A minibinder against a Bacteroidales glycosyltransferase

We start with a 93-residue minibinder that lays its first and third helices across a largely helical patch of a glycosyltransferase family 2 protein from Bacteroidales. All structures and binding outcomes here come from computation, not measurement.

Target: MKVAIVILNWNGKAMMQKYLSSIITCSPDYAGIIVADNNSSDGSIEYLRATYPNVQTIILEKNYGFAEGYNRALSQIEAEYYMLINSDVEVTSNWLQPLVSFMDSHTECSACQPKILSMYNRDSFEYAGAAGGFIDKYGYPFCRGRVFDKVEKDNGQYDSIAEIFWATGACMLVRSRDFWSAGGFDPRFFAHNEEIDLCWRMQITGSKIYCVPSSHVYHVGGGTLPKSSPMKTYLNFRNNLTMLYKNTDRSDLCKVMFMRLVLDYVAAFKMLIADRNYAEFKAVVKARHDFNKWRPEFKKARNDIQKNRRVKKIAGLYGKSLLWQFYFKGRHKYNMMPNI

Starting binder: MSFDLNKKSMEALAKLFELLKRVGREDFDESFEKEFDDYVDEHGDDFNGSGFDVLAMIVIAVIYDSDDPEFKRFMRRFYRKMYRRFRRRRRRR

A model of the two together, with the target as the first chain:
């Protein structure tokens, strides 16, 4: 099959009732549609069988989370490309073909994403991926169209095709051969940063990641104003530190990890003192503690990743501190970042 | 690592965050040097051990991330003044 469109579902019947029809009606004949069910209990499978009997289903034996759930589903699927897409995405009439055409003509591109717009505010970017994902030199992620909680209106300012650091897990076209050559998602992440970790591993060996804004989709996600939670903060910091440990080049690792210790505690105390948010402060401190305890489990993975390194300089790895630019300099938009 | 900040440290750090935000948004000049000297005079004795460790981390972050050599030198001087106040307070015990 040319493209396998794979939706990982867990208790998402309501989302599929609203949004699955756009994927079915707007997808070309060369793309097969597969719902991988992460052991739902909300009638998702019954709904699919009754309403869309021609949609293939893969039923997993328990909720494996995002990373392992996709690995287990994709291992059963033979295709040139995987299109990983969330159940809460509304696609458009020409959403897939521009991505496929780009990857067919750019064999060095292992993954790409469309422009991701907000379902509830359709003229604005969506938090999760926007017009392409980046990280700073200390691993803090951001996007063309979204820096931390500041989401931009889409005025066409990011409509150029661009090499990026990571494609959103909400809508990612990935070359199946390159997905497995990189080792797939790291299942230990469960949720958050798993797509950034994968994209980093692919780029370490020479692959490139792109945003192709001639395609766009609408994502429900967290809406136009993402809500922080202590659990989300905890997972993001713990997993981000783990991703840095695994992927950072040997020559930079000690400096990066030291500066992240400093920056993470500065951020935590800013949350406590300026934001008066003790729960977020505790989440960051706990994440760092648990990362230190957990880090030895990743030593073999790090060694394997660094042994296979072919590239030291990766596009989309921003050479300045995002925290400095955002909080100290007041630069809240991608286009405001110096030397980007 | 554990931190036990007292109320005076927290209040002094809140003011430091605000002062640094203003410096980032405006040009660094002689008036900011006086504001930092006033900060040392007003808050130099407010820090317990944990509070001073947080101050040190903030100064490290500022020095490492700034592209302005003059501002870096100034922040090193600021830290030295604060450290002398902190060390002097501990000696009186």
């Amino acid at each position: 099959m040319k493209v396998a469109i794979v939706i990982l579902n867990w208790n998402g019947k309501a989302m599929m009732q609203k949004y699955l029809s756009s994927i079915i009606t707007c997808s070309p004949d060369y793309a097969g549609i597969i719902v991988a069910d992460n052991n739902s209990s909300d009638g998702s499978i019954e709904y699919l069988r009754a309403t869309y009997p021609n949609v293939q289903t893969i039923i997993l034996e328990k909720n494996y989370g995002f990373a392992e759930g996709y690995n287990r589903a994709l291992s059963q699927i033979e295709a040139e490309y995987y299109m990983l897409i969330n159940s809460d995405v509304e696609v458009t009439s020409n959403w897939l073909q521009p991505l496929v055409s780009f990857m067919d003509s750019h064999t060095e591109c292992s993954a790409c994403q469309p422009k991701i717009l907000s379902m509830y505010n359709r003229d604005s970017f969506e938090y999760a991926g926007a017009a392409g994902g980046f990280i700073d030199k200390y691993g803090y992620p951001f996007c063309r169209g979204r820096v931390f909680d500041k989401v931009e209106k889409d005025n066409g300012q990011y409509d150029s095709i661009a090499e990026i650091f990571w494609a959103t897990g909400a809508c990612m076209l990935v070359r199946s051969r390159d997905f497995w050559s990189a080792g797939g998602f790291d299942p230990r992440f469960f949720a958050h940063n798993e797509e950034i970790d994968l994209c980093w591993r692919m780029q370490i060996t020479g692959s490139k990641i792109y945003c192709v804004p001639s395609s766009h989709v609408y994502h429900v996600g967290g809406g136009t104003l993402p809500k922080s939670s202590p659990m989300k903060t905890y997972l993001n910091f713990r997993n981000n530190l783990t991703m840095l440990y695994k992927n950072t080049d040997r020559s930079d690792l000690c400096k990066v990890m030291f500066m992240r210790l400093v920056l993470d505690y500065v951020a935590a105390f800013k949350m406590l003192i300026a934001d008066r948010n003790y729960a977020e402060f505790k989440a960051v401190v706990k994440a760092r503690h648990d990362f230190n305890k957990w880090r030895p489990e990743f030593k073999k993975a790090r060694n394997d990743i660094q042994k296979n390194r072919r590239v030291k300089k990766i596009a989309g790895l921003y050479g300045k501190s995002l925290l400095w630019q955002f909080y100290f300099k007041g630069r809240h938009k991608y286009n405001m970042m110096p030397n980007i | 690592m554990s931190f036990d900040l007292n109320k005076k440290s927290m209040e002094a750090l809140a003011k430091l965050f605000e002062l640094l935000k203003r410096v980032g948004r405006e040009d660094f000049d002689e008036s900011f040097e006086k504001e930092f000297d006033d900060y040392v005079d007003e808050h130099g004795d407010d820090f317990n051990g944990s509070g001073f460790d947080v101050l040190a981390m903030i100064v490290i972050a500022v020095i490492y991330d700034s592209d302005d050599p003059e501002f870096k030198r100034f922040m090193r001087r600021f830290y030295r003044k604060m450290y002398r106040r902190f060390r002097r307070r501990r000696r009186r015990r």

The binder's N-terminal loop and first helix run along target Tyr265, Phe269, Ile273 and Phe328, while its third helix covers target Met259, Val262, Val266 and Trp324. Each mutant is built from, and compared with, the best design so far, which we call the parent sequence. Replacements are always in the binder, and the residues they contact are the target's.

1. We begin with Leu5 to Ile, Leu13 to Val, Leu20 to Gln and Asp67 to Glu. The leucines touch Phe269, Ile273 and Phe328 respectively, and Asp67 pairs with Lys320. Computationally, this mutant binds far less well than the parent sequence. All four contacts survive, but binder Gly24 loses its backbone hydrogen bond to Lys329. Polar glutamine may also suit Phe328 poorly.

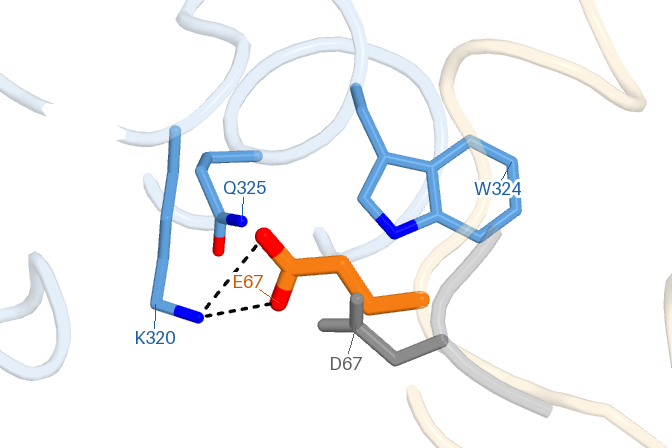
Asp67 to Glu near target Lys320, Trp324 and Gln325, with the old side chain gray, the new one orange and target residues blue. Dashes in these pictures mark polar contacts in a single prediction; the text goes by what most predictions agree on, which may be fewer bonds.

2. Next come Leu5 to Met and Val54 to Ala, both on Phe269, Val23 to Thr on Phe328, and Tyr64 to Trp on Met259. The predicted verdict is strongly affinity-reducing. Trp64 adds a hydrogen bond to Tyr138, but Thr23 leaves Phe328, and the smaller Ala54 probably covers Phe269 less well.

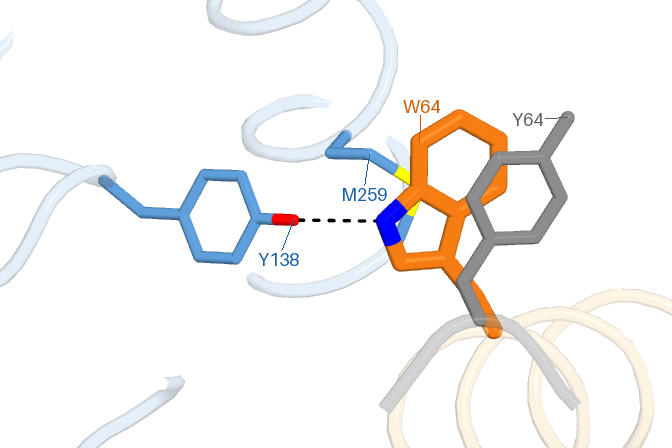
Tyr64 to Trp beside target Tyr138 and Met259.

3. Now take Phe17 to Trp, Lys34 to Arg, Ala61 to Met and Asp65 to Glu. Phe17 touches Lys270, Lys34 has no steady partner, Ala61 grazes the surface, and Asp65 hydrogen-bonds to Ser321 beside Trp324. Here the replacements raise predicted binding, and all four enter the parent sequence. Trp17 spreads over Val266, Lys270, Ile273, Tyr327 and Phe328, Met61 reaches Leu263, Val266, Trp324 and Phe328, and Glu65 hydrogen-bonds to Tyr138. Arg34 stays off the interface. Filling hydrophobic space probably helps, though we cannot divide the credit.

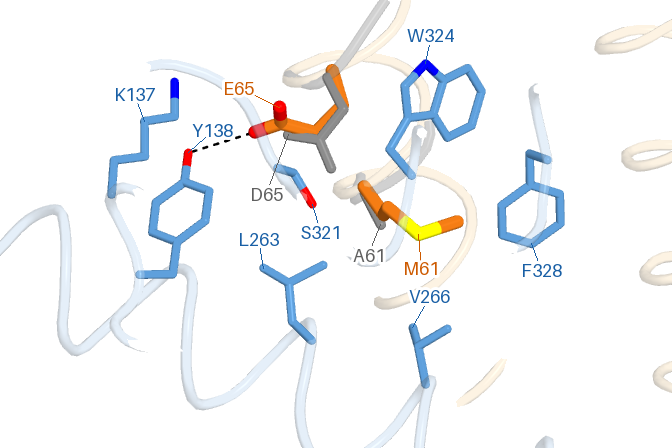
Asp65 to Glu and Ala61 to Met among target Tyr138, Leu263, Val266, Ser321, Trp324 and Phe328.

4. This mutant combines Met10 to Phe, where methionine now rests on Leu272, with Met61 to Val, at that four-residue contact. In the model it binds less well than the parent sequence. Phe10 adds Ile273, but Val61 gives up Val266 and Phe328, suggesting that valine is too short to span the site.

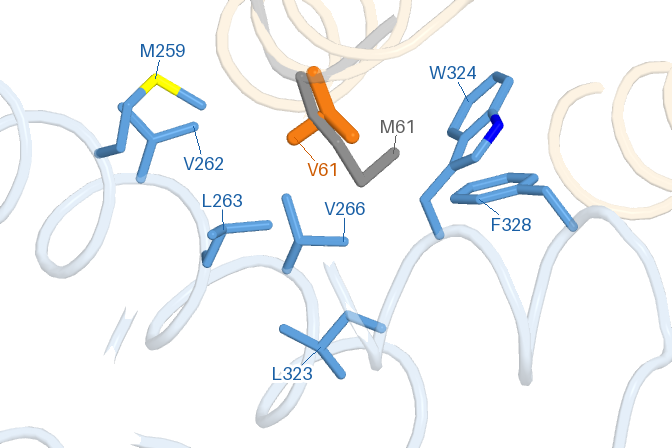
Met61 to Val facing target Leu263, Val266, Trp324 and Phe328.

5. Consider Leu13 to His on Phe269, Met57 to Leu on Val262 and Tyr265, and Val62 to Met and Ser66 to Leu, both on Trp324. The prediction marks these as sharply affinity-reducing. Met62 gains Phe328, but His13 shifts to Ile273 and Leu57 loses Val262. Weaker packing around the target's Val262 to Phe269 stretch may outweigh the gain.

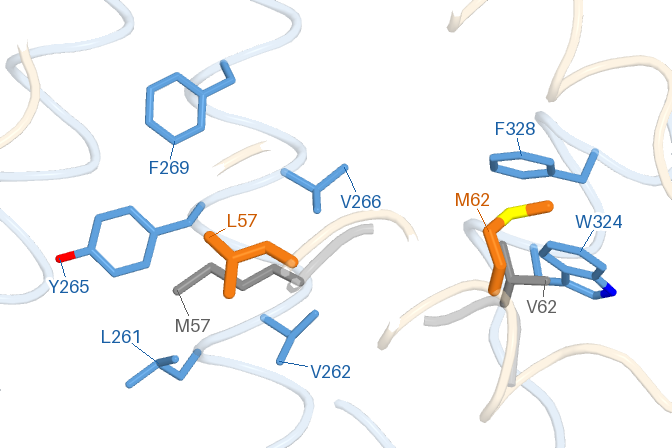
Met57 to Leu and Val62 to Met with target Val262, Tyr265, Trp324 and Phe328.

6. We pair Arg25 to Phe with Met57 to Gln. Arg25 only brushes the stretch from Phe326 to Gly330, while Met57 lies on Val262 and Tyr265. Here computed binding falls steeply. Phe25 settles on Lys329 and Gly330, but both Gln57 and binder Phe3 lose Tyr265. An amide is probably a poor substitute for methionine on this nonpolar surface.

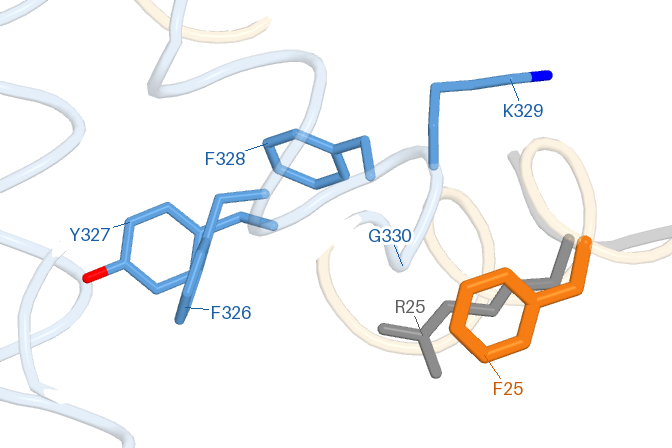
Arg25 to Phe near target Phe328, Lys329 and Gly330.

7. Next are Trp17 to Ala, at the broad contact from Val266 to Phe328, and Glu65 to Asp, at the bond to Tyr138. Computationally, the mutant compares very unfavorably with the parent sequence. Asp65 hydrogen-bonds to both Tyr138 and Ser321, whereas Ala17 scarcely reaches Phe328, so the missing tryptophan ring is the likelier cause.

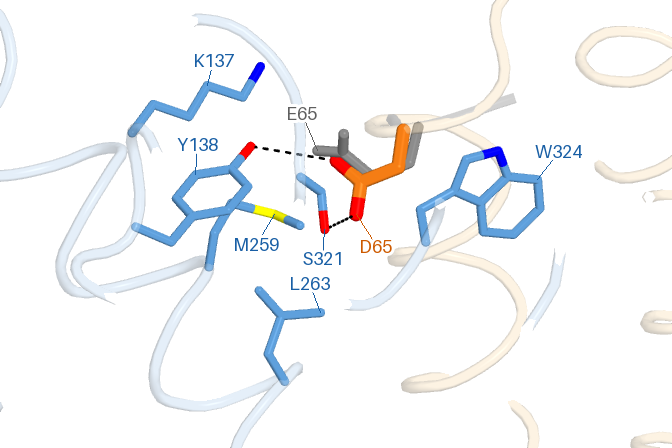
Glu65 to Asp beside target Tyr138, Ser321 and Trp324.

8. Here we have Met10 to Ile, Asp38 to Arg, Met61 to Ala and Val62 to Pro. Met10 touches Leu272, Asp38 has no steady partner, Met61 bridges Leu263 to Phe328, and Val62 meets Trp324. The modelled effect is heavily affinity-reducing. Ile10 moves to Ile273, Arg38 stays clear, and Ala61 loses nearly all of methionine's packing. Pro62 keeps Trp324, but proline may also distort the helix.

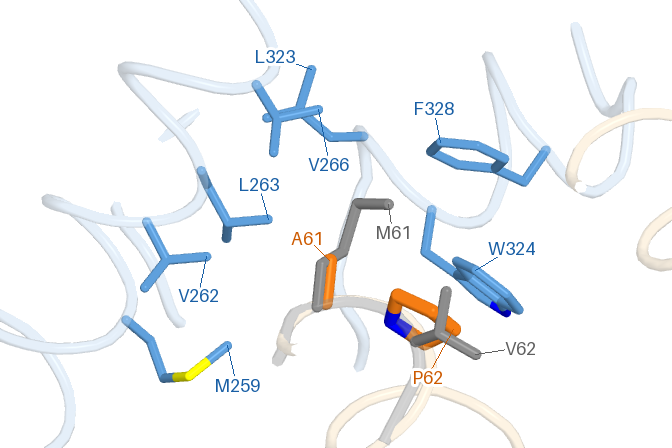
Met61 to Ala and Val62 to Pro opposite target Leu263, Val266, Trp324 and Phe328.

9. Now come Leu13 to Phe and Val54 to Thr, both on Phe269, Gly24 to Glu at the backbone bond to Lys329, and Glu65 to Gln at Tyr138. Together they greatly lower predicted binding. Glu24 adds a salt bridge to Lys329 and Thr54 keeps its contact, but Phe13 disengages and Gln65 retains only Trp324. Those losses may outweigh the new charge pair.

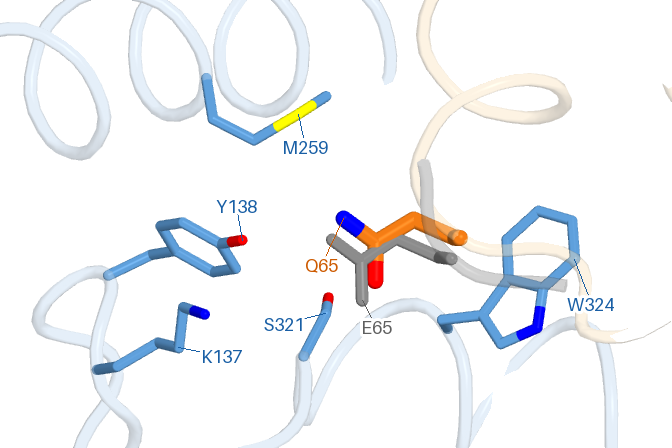
Glu65 to Gln near target Tyr138, Ser321 and Trp324.

10. In the third helix we make Ile60 to Asn on Phe258 and Val262, Val62 to Ala on Trp324, Tyr64 to Phe on Met259, and Glu65 to Lys on Tyr138. The mutant is computed to bind far worse than the parent sequence. The model cannot place it reliably, so we have no contacts to explain why.

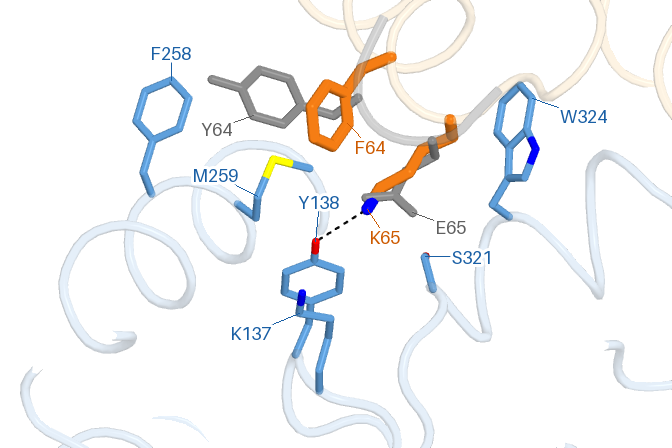
Glu65 to Lys and Tyr64 to Phe with target Lys137, Tyr138, Met259 and Trp324.

11. This set is Met10 to Val on Leu272, Ala14 to Met on Ile273, Gly24 to Asp at Lys329, and Glu65 to Gly at Tyr138. The forecast is strongly affinity-reducing. Again the placement is uncertain, although glycine cannot offer glutamate's side-chain hydrogen bond and tends to loosen helices.

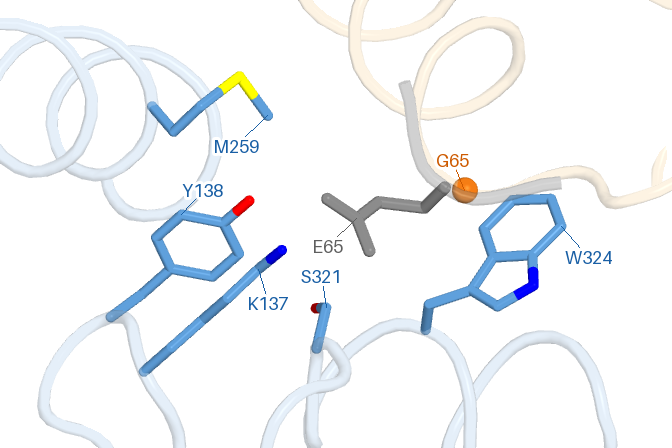
Glu65 to Gly near target Tyr138, Ser321 and Trp324.

12. We try Arg25 to Gly, at the faint contact around Phe328, with Glu65 to Lys, at the Tyr138 bond. Here expected binding drops sharply, and no dependable arrangement emerges. Both Lys65 mutants behave this way, perhaps because target Lys137 lies nearby, though neither isolates the charge reversal.

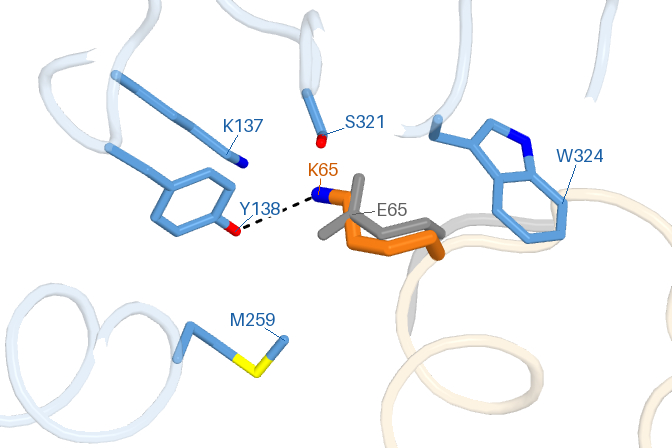
Glu65 to Lys near target Lys137, Tyr138 and Ser321.

13. Take Lys21 to Glu, where lysine lies against Phe328, and Glu65 to Met, again at Tyr138. Computationally, this binder falls far behind the parent sequence. Glu21 has no steady contact, and Met65 adds Leu263 but loses the hydrogen bond. Extra packing apparently cannot cover these losses.

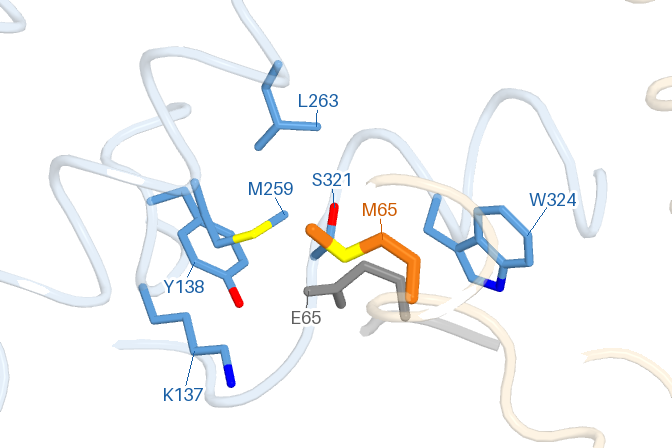
Glu65 to Met among target Tyr138, Leu263, Ser321 and Trp324.

14. Next we combine Met1 to Tyr, Lys21 to Asp, Arg25 to Ala and Ile58 to Glu. Lys21 rests on Phe328, while the others only skim the target: Met1 near Val285, Arg25 near Phe328, and Ile58 near Val266 and Phe269. The predicted effect is severely affinity-reducing. Tyr1 reaches Val285, but Asp21 leaves Phe328, Ala25 remains marginal, and binder Trp17 loses Val266. Glu58 puts a charge beside that valine, which is probably costly.

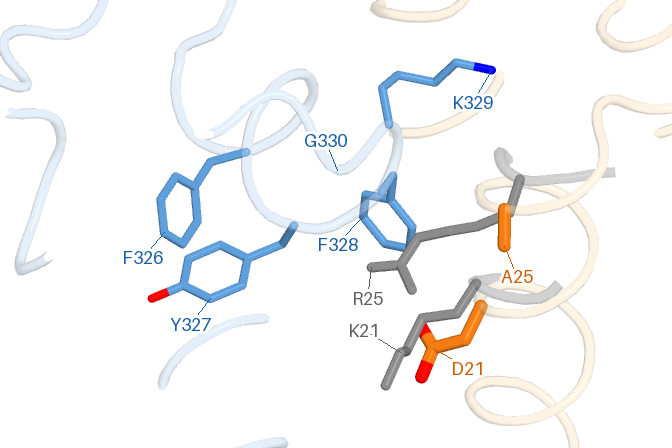
Arg25 to Ala and Lys21 to Asp by target Tyr327, Phe328 and Lys329.

15. Now we make Phe3 to Tyr on Tyr265 and Phe281, Met10 to Phe on Leu272, and Leu20 to Glu and Lys21 to Ile, both on Phe328. Here the replacements lower modelled binding. All keep their partners, Phe10 adds Ile273, and Tyr3 gains a backbone hydrogen bond to Tyr278. The contacts do not explain the decline, though Glu20 may be uncomfortable against an aromatic ring.

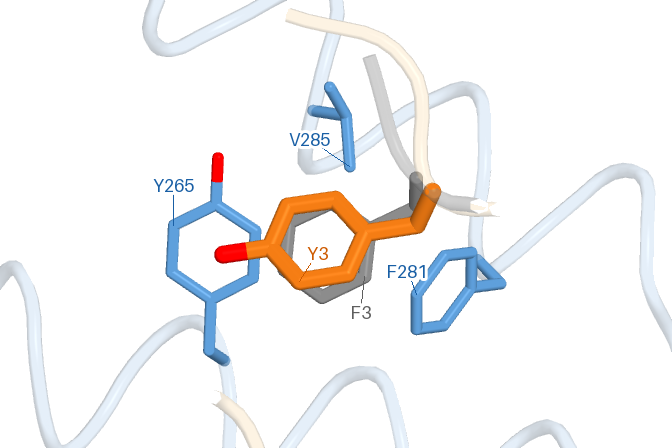
Phe3 to Tyr with target Tyr265, Phe281 and Val285.

16. Consider Leu13 to Trp on Phe269, Lys21 to Phe on Phe328, Gly24 to Ser at Lys329, and Tyr64 to Met on Met259. The mutant is predicted to bind less well than the parent sequence. Trp13 adds Ile273 and Phe21 adds Tyr327, while binder Trp17 loses exactly those partners, so the new rings may compete with it. Ser24 gains Phe328, and Met64 keeps Met259.

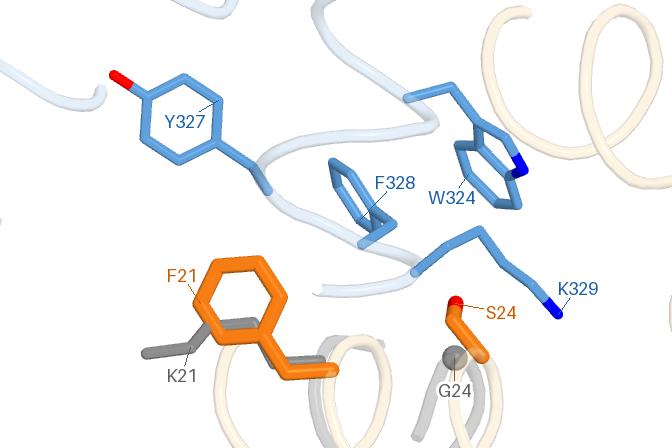
Gly24 to Ser and Lys21 to Phe near target Tyr327, Phe328 and Lys329.

17. We turn to Gly24 to Val, at the backbone bond to Lys329, and Ile58 to Phe, where isoleucine hardly reaches Val266 and Phe269. The computed verdict is affinity-enhancing, and both join the parent sequence. Val24 trades the hydrogen bond for packing on Trp324, Phe328 and Lys329, Phe58 lies against Val266 and Phe269, and binder Arg25 bonds to the Phe328 backbone. Either replacement, or both, may help by filling a gap.

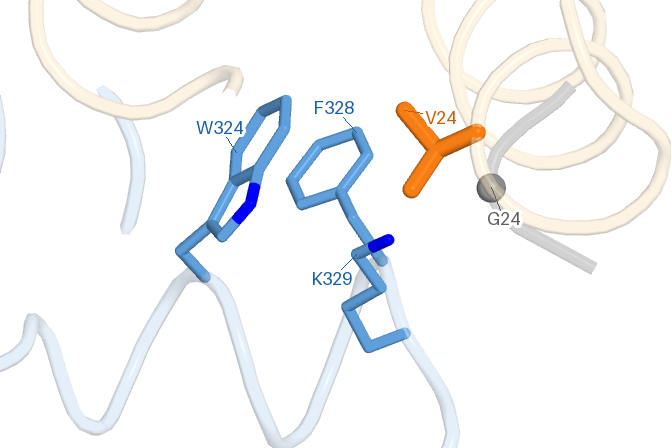
Gly24 to Val against target Trp324, Phe328 and Lys329.

Mutant 17 is our best design, with a confidently modelled interface and far better predicted binding than the start. It carries Trp17, Val24, Arg34, Phe58, Met61 and Glu65.

Final binder: MSFDLNKKSMEALAKLWELLKRVVREDFDESFEREFDDYVDEHGDDFNGSGFDVLAMFVIMVIYESDDPEFKRFMRRFYRKMYRRFRRRRRRR

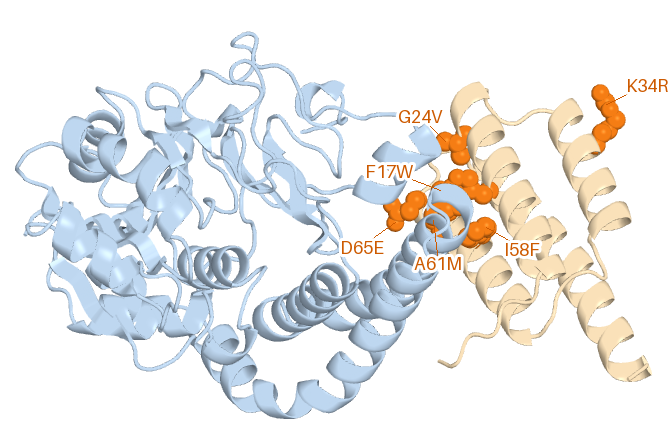
The final complex, with the target pale blue, the binder pale orange and side chains that differ from the start as orange spheres.

What does this target want? The predictions favor nonpolar side chains that fill the space between its Val266 and Phe269 and its Trp324 and Phe328: on the binder, a broad ring at 17, a long methionine at 61, an aromatic at 58 and a compact valine at 24. Around them, they favor keeping Leu13, Leu20, Val54 and Met57 hydrophobic, Lys21 on target Phe328, and Glu65 bonded to target Tyr138. They disfavor shrinking 17 or 61, crowding Trp17 with more rings, placing polar groups at 20, 57 or 58, putting an acid at 21, and removing or reversing the charge at 65. Because every mutant combines replacements, each of these preferences remains an inference.